# Substitutions in a minibinder against a SUKH-3 immunity protein

The target is a SUKH-3 immunity protein from Cytophagales.

Target sequence: MTKLPVEIIPYFEQAGWMKGRKIDLSNLLKNEFGKYPDNYLIFISEFLDLKVHNIGEREIRIRGESRKIKYDNYIHFDLMYDEELMIDSEGEDGAIKYYSDLMGKKLYPIGMVRDDFTAAVDESLAIYIFNTGILGCVKVHDDPYQGLKNILKNDLYTHAYILEEEGEHKGKWFKRKVPKR

Starting binder: MRLDPDNPPKVEALWLASLIGGPTVEIDIEDAKAFVKYMKEKGGEAAKRAKKFIKLFERQVGDKEAAEELREILK

Predicted complex (target, then binder):
């Protein structure tokens, strides 16, 4: 029995995932297991080091002109580790710390979406994606497995909760309706 | 001037949806330019975020000429 939605299992299997996957985190987390929630450790042990691809086409229309490009909506479960664990870092440009402070929750990285958006979970494994360049931290889902599906299948359109970063509602979530096309 | 959470530019919602989802991404280049200009005028961390926005734009949209137009505004 797996918690992955059936719709995305083939994508994960193509990346090397199999039911029951659990990698050994000892070398990565040496002597620091107690610093992380058990549910987070179980979660990343299932997926770490995978790069899950969803290749398709995307139509780009700019200045009224259209072209099609190859579009790979991939998730890379990489903690951006060099000689130190990203898990204890502030993330690229301090985004993990910035959003953790803003929402008042400890965030734990799980990887990157298309190598541009940081993916992270909180202590309850609610899953978020963010990038400071677009004034956007999106709460994807309270269930990380459904969140992975929503990310991989580009199904964030109707479910986005966006974190207010400035003004009187700073640190509060609101549901933004994205204009239909 | 800074983005107003109570009256945010439609660019934010459209960009988020367009950059993350959807088989069709329509970009109003004038809205992107206005966003970059606004962030430049705020200065400091906002200008740094505008640089990151332009990099993200170039990677996700794949339009180098449009990205260069945005860079000229930020310069």

All structures and binding changes here are computed, not measured.

## Step 1: P8L and I29L

We change P to L at position 8, which has no steady target contact, and I to L at position 29, which rests against target I62. If tested, this pair is expected to come out behind the baseline, still the starting binder. The variant cannot be placed reliably, so contacts offer no explanation.

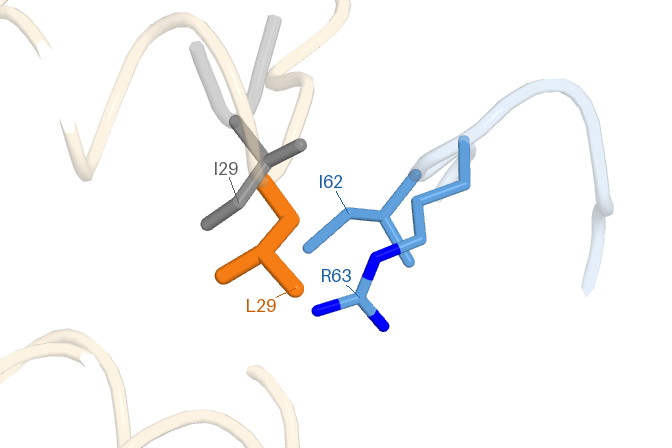
I29L overlaid on the earlier pose near target I62 and R63, with the old side chain gray, the new one orange and target residues blue. The close-ups each come from a single predicted structure, whose polar contacts are dashed; some don't hold up in repeat predictions, and the text doesn't count them.

## Step 2: I29F and K48R

Next come I to F at position 29, beside target I62, and K to R at the noncontacting position 48. Relative to the baseline, this is predicted to bind worse. The pose is again uncertain. Position 29 may prefer isoleucine's branched shape, though neither step isolates it.

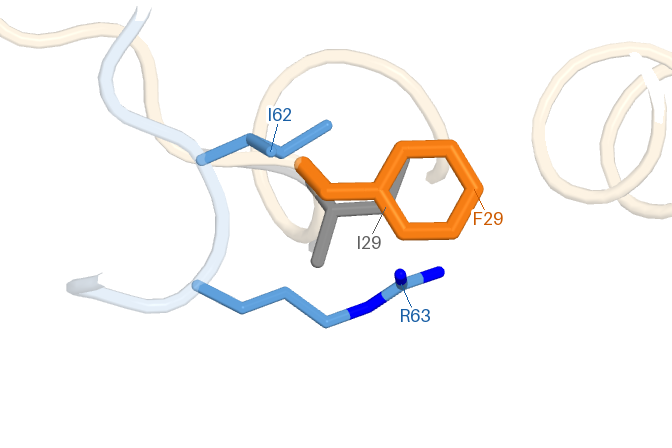
I29F overlaid on the earlier pose near target I62 and R63.

## Step 3: L14E and T24V

The substitutions are L to E at position 14 in helix 1, previously without steady contact, and T to V at strand position 24. Binder T24 touches target E59 and R61 and hydrogen-bonds through its backbone to R181. Predicted affinity is much higher, and this becomes the baseline.

Binder V24 keeps the E59 and R61 contacts, while E14 grazes target I162 and K177. Binder L16 gains target F117, and the I20 backbone bonds to target R58 and R114. An acid near a basic patch may help seat the helix, but either substitution could be responsible.

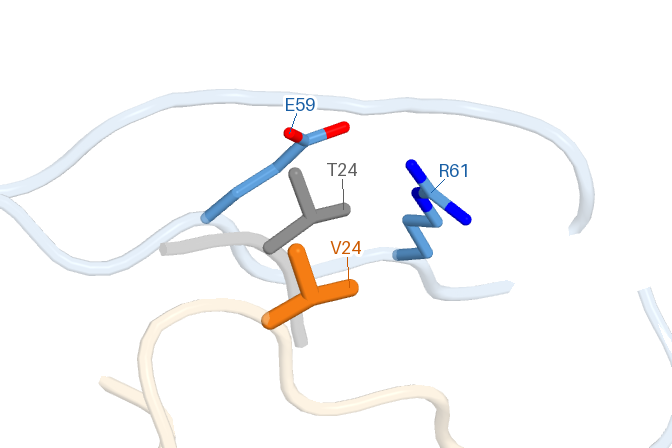
T24V beside target E59 and R61.

## Step 4: E12L and I27W

We try E to L at position 12 and I to W at position 27. Binder E12 touches target I134 and L135, hydrogen-bonding to the latter's backbone. Binder I27 pairs with the target R61 backbone and touches I62. The target is expected to find this a much looser partner.

Both replacements keep their packing, but leucine cannot make the side-chain hydrogen bond, and binder D63 loses its salt bridge to target R67. The missing bond or tryptophan's bulk could explain the drop.

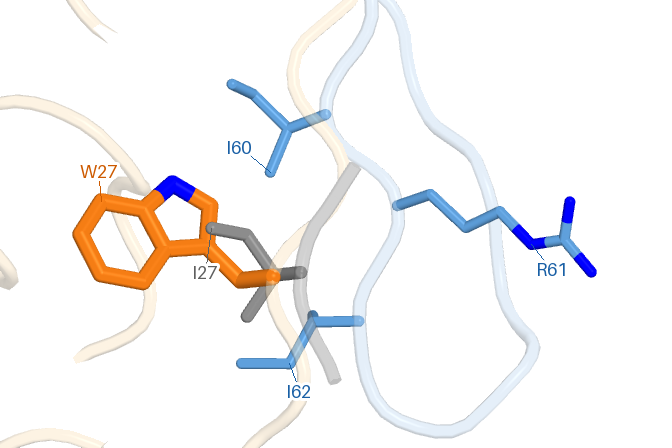
I27W beside target I60, R61 and I62.

## Step 5: K10R and S18I

In helix 1, we change K to R at position 10, which lacks steady contact, and S to I at position 18, which brushes target R176. The predicted affinity is an improvement, so both carry forward.

Binder R10 forms a salt bridge with target E164 and lies against F174, while I18 remains marginal. Arginine's flat, charged tip suits an acid beside an aromatic ring, making it the likelier contributor.

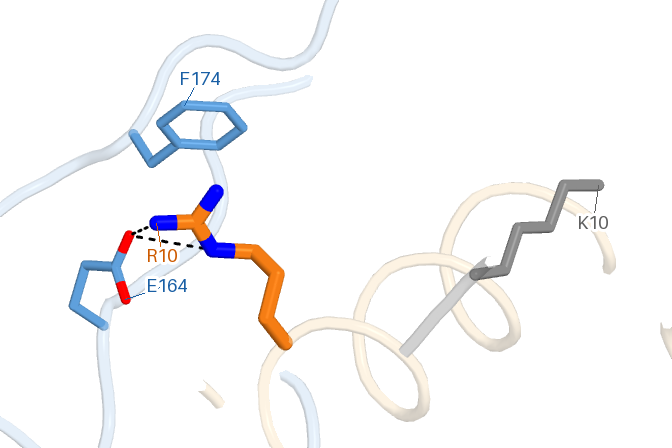
K10R near target E164 and F174, with the old binder overlaid on the new pose.

## Step 6: V24T and R59K

Here we have V to T at position 24, against target E59 and R61, and R to K at position 59, which forms a salt bridge with target D116. If tested, this is expected to come out about level, so the baseline stays.

Those contacts persist, plausibly because shape and charge are conserved. Tolerance of threonine also hints that binder E14 drives the gain in step 3.

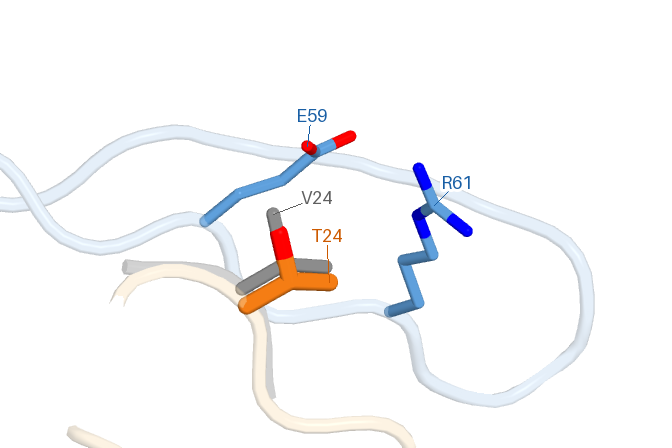
V24T beside target E59 and R61.

## Step 7: E14N and V24A

We substitute E to N at position 14 and V to A at position 24. In the current baseline, binder E14 touches target I162 and forms a salt bridge with R176, while V24 covers target E59 and R61. This variant is predicted to bind far worse.

The pose shifts. Binder N14 bonds to the target L135 backbone, A24 only skims target N154 and Y157, and binder V25 loses target R58 and I60. Removing both a charge and a branched strand residue may loosen the docking.

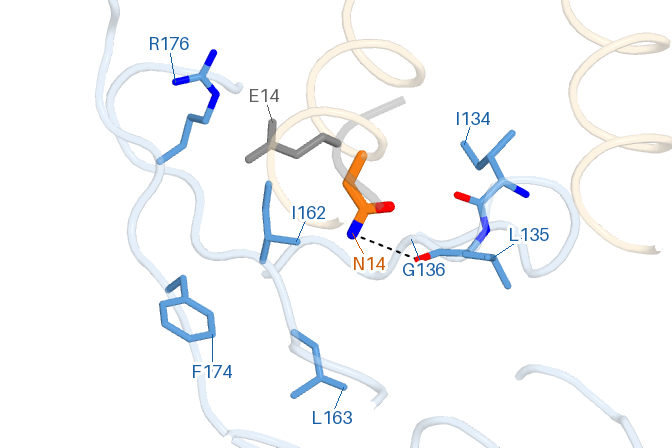
E14N with target residues including L135, I162 and R176.

## Step 8: E14D and L19E

Now we try E to D at position 14, beside target I162 and R176, and L to E at position 19, whose backbone bonds to target R58. Computed affinity is much lower.

No reliable pose emerges. Aspartate may be too short to replace glutamate, or position 19 may dislike charge.

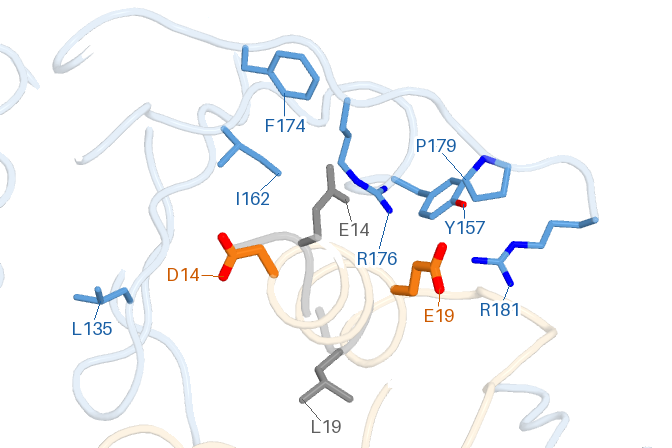
E14D and L19E overlaid on the earlier pose, with target residues including Y157, I162 and R176.

## Step 9: A13I and L16V

We change A to I at position 13, lightly touching target L135, G136 and I162, and L to V at position 16, nestled against target F117, F130, I134 and G136. The target is expected to find this a looser partner.

The binder shifts, with I13 meeting target R176 and V16 meeting target I162. Valine probably lacks the reach for leucine's hydrophobic patch, and the larger residue at 13 may displace the helix.

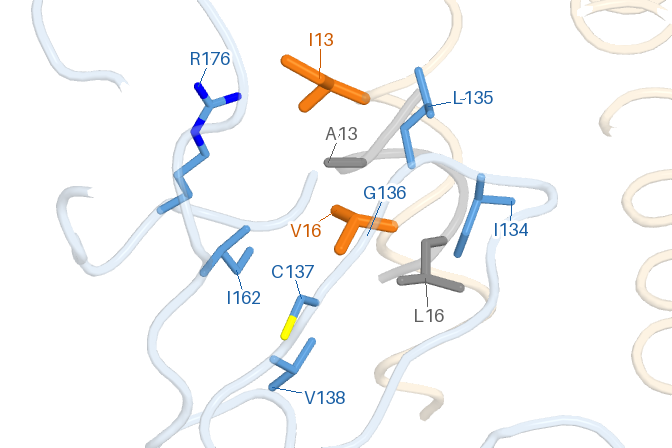
A13I and L16V with target residues including I134, I162 and R176.

## Step 10: L16A and Q60R

The substitutions are L to A at position 16, in that hydrophobic patch, and Q to R at position 60 in helix 3. Binder Q60 hydrogen-bonds to target R58, Y71 and D116 and touches F117. The prediction is a steep decline.

Binder A16 touches only target L135, and R60 sits near the positive target residues R58 and R114. Lost packing and charge repulsion are both plausible causes.

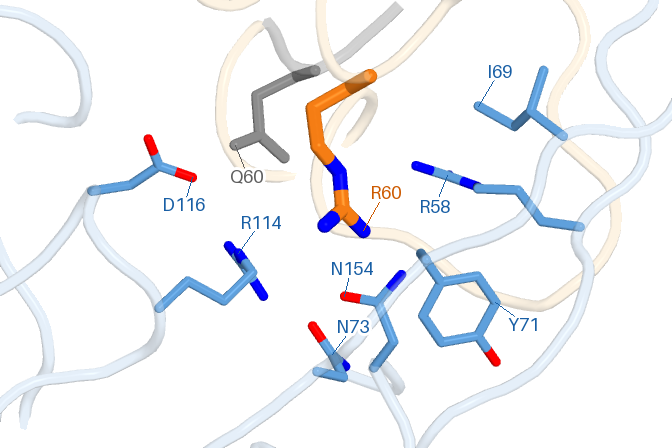
Q60R with target residues including R58, Y71, R114 and D116.

## Step 11: E26F and E69V

We try E to F at strand position 26, against target R61, and E to V at position 69 in helix 4, salt-bridged to target R63. If tested, this is expected to fall far behind the baseline.

Binder F26 still touches R61, but V69 loses contact, and the binder's V61 and G62 lose their backbone bonds to target R67. This arginine-rich surface likely favors acidic partners.

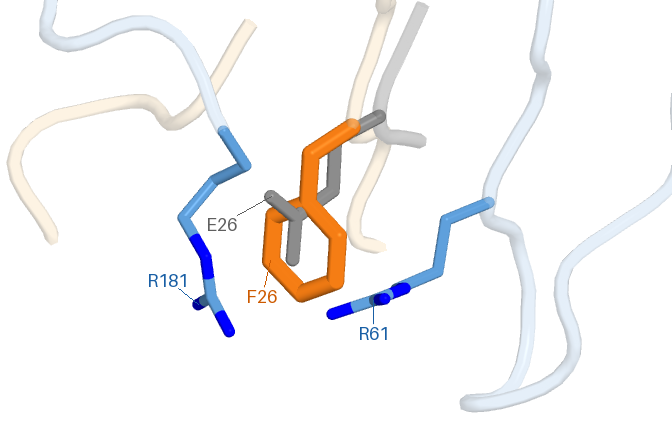
E26F near target R61 and R181.

## Step 12: P9K and I20A

We change P to K at position 9, next to target E166, and I to A at position 20. Binder I20 touches target F117, I129, V138 and L156, and its backbone bonds to R58 and R114. This variant is predicted to bind better, and it becomes the baseline.

Binder K9 reaches target L135, E165 and E166, with a backbone bond to E166. Binder A20 retains target F117 and R114, while binder G21 bonds to target R58. Lysine may suit the acidic loop, or alanine may let the helix settle despite reduced packing.

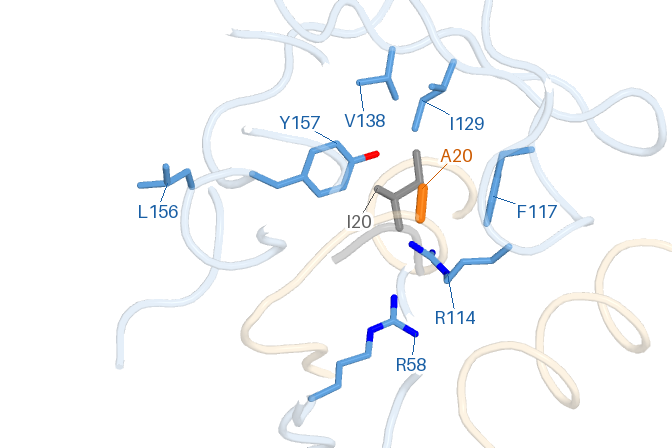
I20A with target residues including R58, R114, F117 and V138.

## Step 13: L19M and A66G

Next are L to M at position 19, backbone-bonded to target R58 and R114, and A to G at position 66, which grazes target I62 and R63. Predicted affinity drops sharply.

Binder M19 keeps those bonds and G66 stays peripheral, but binder K9 and E12 lose hydrogen bonds to target E166 and L135, respectively. Local contacts explain little, though glycine may destabilize helix 4.

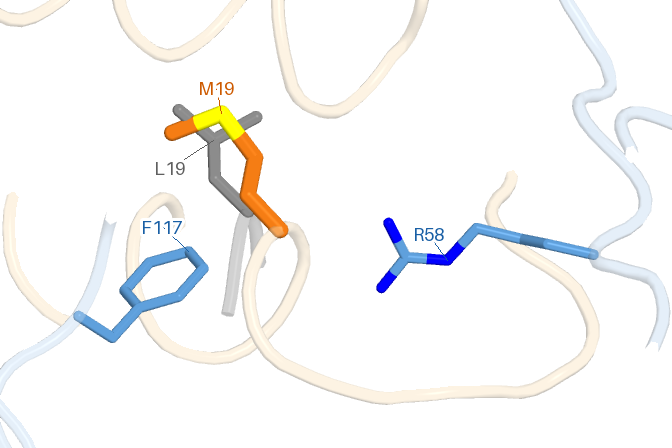
L19M near target R58 and F117.

## Step 14: L16M and K52N

We substitute L to M at position 16, against target F117, F130, N131, I134 and G136, and K to N at position 52, against target G133. The target is expected to find this an essentially unchanged partner, so the baseline stands.

Binder M16 covers much the same patch, and N52 adds a hydrogen bond to the target G133 backbone. Unlike valine or alanine, methionine seems long enough to replace leucine.

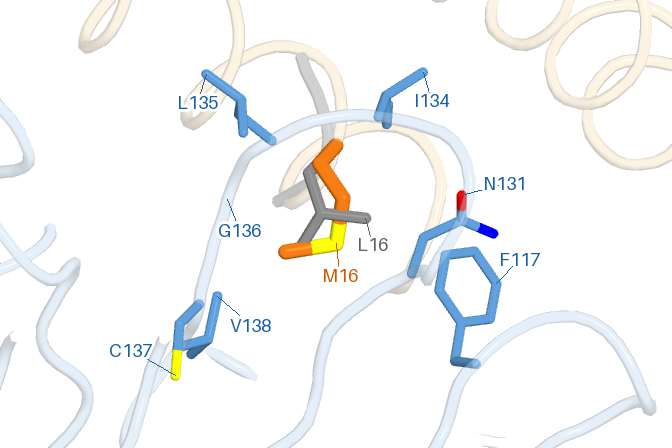
L16M with target residues including F117, I134, G136 and C137.

## Step 15: L19F and A20G

We try L to F at position 19 and A to G at position 20. Binder L19 bonds through its backbone to target R58 and R114, while A20 bonds to R114 and touches F117. The modelled affinity shows a large decline.

The pose moves, leaving binder F19 weakly touching those arginines and G20 bonded to target N154. Added bulk or glycine's flexibility may disturb the helix end.

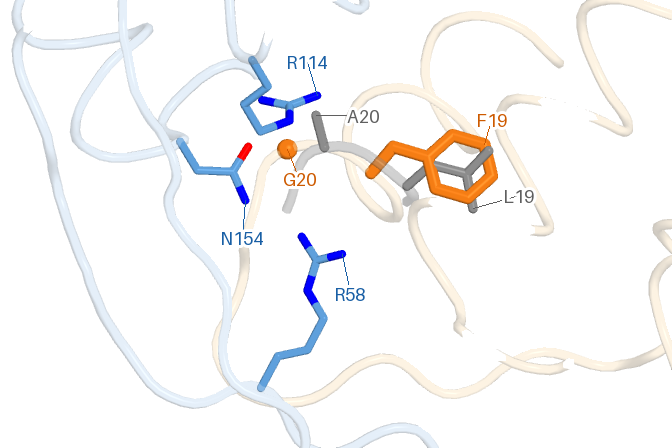
L19F and A20G near target R58, R114 and N154, with the old binder overlaid on the new pose.

## Step 16: G21V and K52L

Here we change G to V at loop position 21, backbone-bonded to target R58, and K to L at position 52, against target G133. If tested, this is expected to trail the baseline badly.

In a shifted pose, binder V21 meets target Y71 and N154, while L52 has no steady contact. The turn may need a backbone shape that glycine allows, and position 52 may prefer a polar residue.

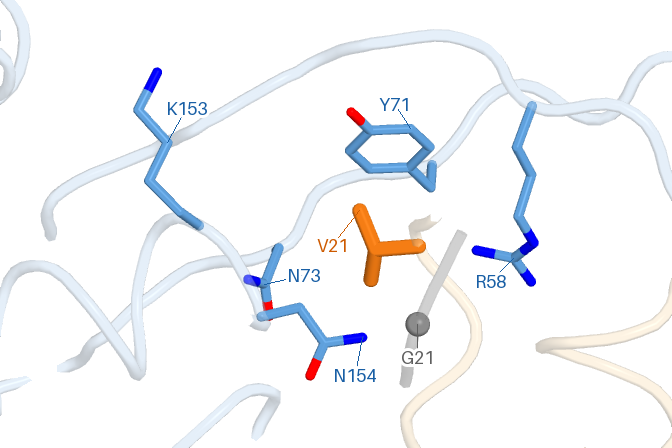
G21V near target R58, Y71 and N154, with the old binder overlaid on the new pose.

## Step 17: R10K and L56K

The substitutions are R to K at position 10, engaging target E164 and F174, and L to K at position 56, against target D116, F117 and I134. Relative to the baseline, this is predicted to bind much worse.

Binder K10 keeps F174 but loses the salt bridge. Binder K56 pairs with target D116, yet loses I134 and approaches the positive R114. The new ion pair apparently cannot offset these costs.

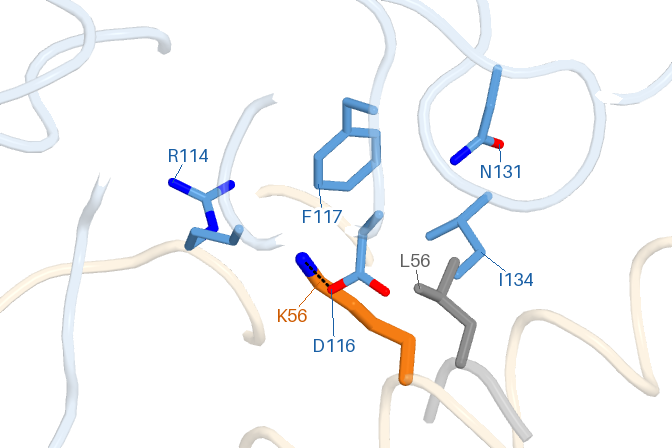
L56K with target residues including R114, D116, F117 and I134.

## Step 18: R10K and Q60E

We pair R to K at position 10, again beside target E164 and F174, with Q to E at position 60. Binder Q60 hydrogen-bonds to target R58, R114 and D116 and touches F117. Computed affinity is far lower.

Binder K10 again lacks its salt bridge. Binder E60 gains salt bridges to target R58 and R114 but sits near the negative D116. Neutral glutamine may suit this mixed-charge site best, although both charged replacements come with another suspect substitution.

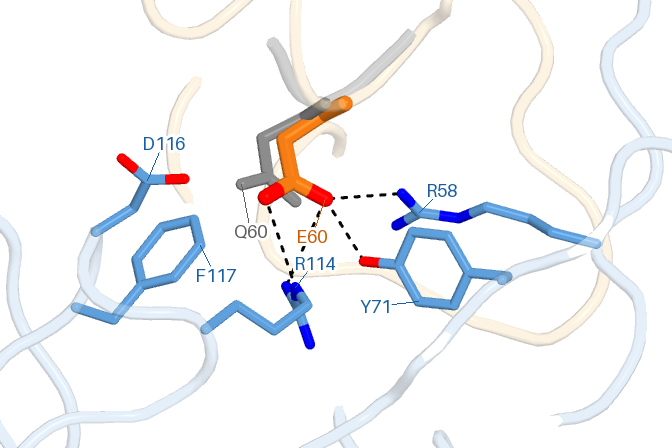
Q60E with target R58, Y71, R114, D116 and F117.

## What the predictions favor

The best design comes from step 12 and carries P9K, K10R, L14E, S18I, I20A and T24V. It is predicted to bind far better than the starting binder, with a confidently modelled interface.

Final binder: MRLDPDNPKRVEAEWLAILAGGPVVEIDIEDAKAFVKYMKEKGGEAAKRAKKFIKLFERQVGDKEAAEELREILK

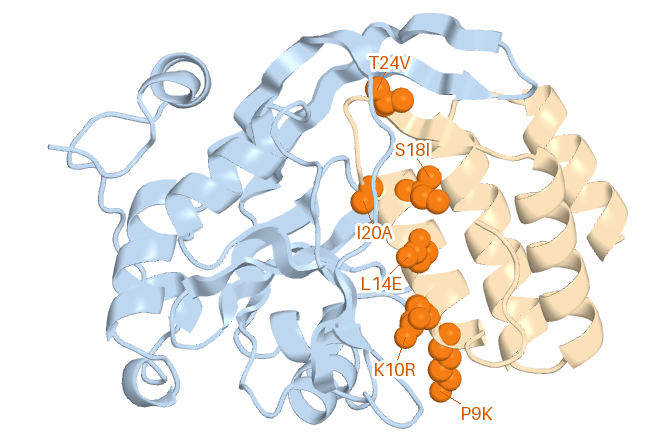
The final complex, with the target pale blue, the binder pale orange and side chains that differ from the start as orange spheres.

Because substitutions come in pairs, individual preferences remain inferences. In helix 1, the predictions favor lysine at 9 and arginine at 10 facing target E164 to E166, glutamate at 12 by target L135, and glutamate at 14 near target I162 and R176. Position 16 suits leucine or methionine against target F117 and I134. Leucine, alanine and glycine at 19 to 21 present backbone groups to target R58 and R114.

Binder residues 23 to 27 pair with the target strand at E59 to R61, with valine or threonine at 24, and isoleucine at 29 covers target I62. Helix 3 favors leucine at 56, a positive residue at 59 for target D116, and glutamine at 60. Acids at binder 26, 63 and 69 complement target R61, R63 and R67.

The predictions argue against shortening 14 or 16, adding bulk at 21 or 27, placing charge at 56 or 60, introducing glycine into helices, and removing the acids that face the target's arginines.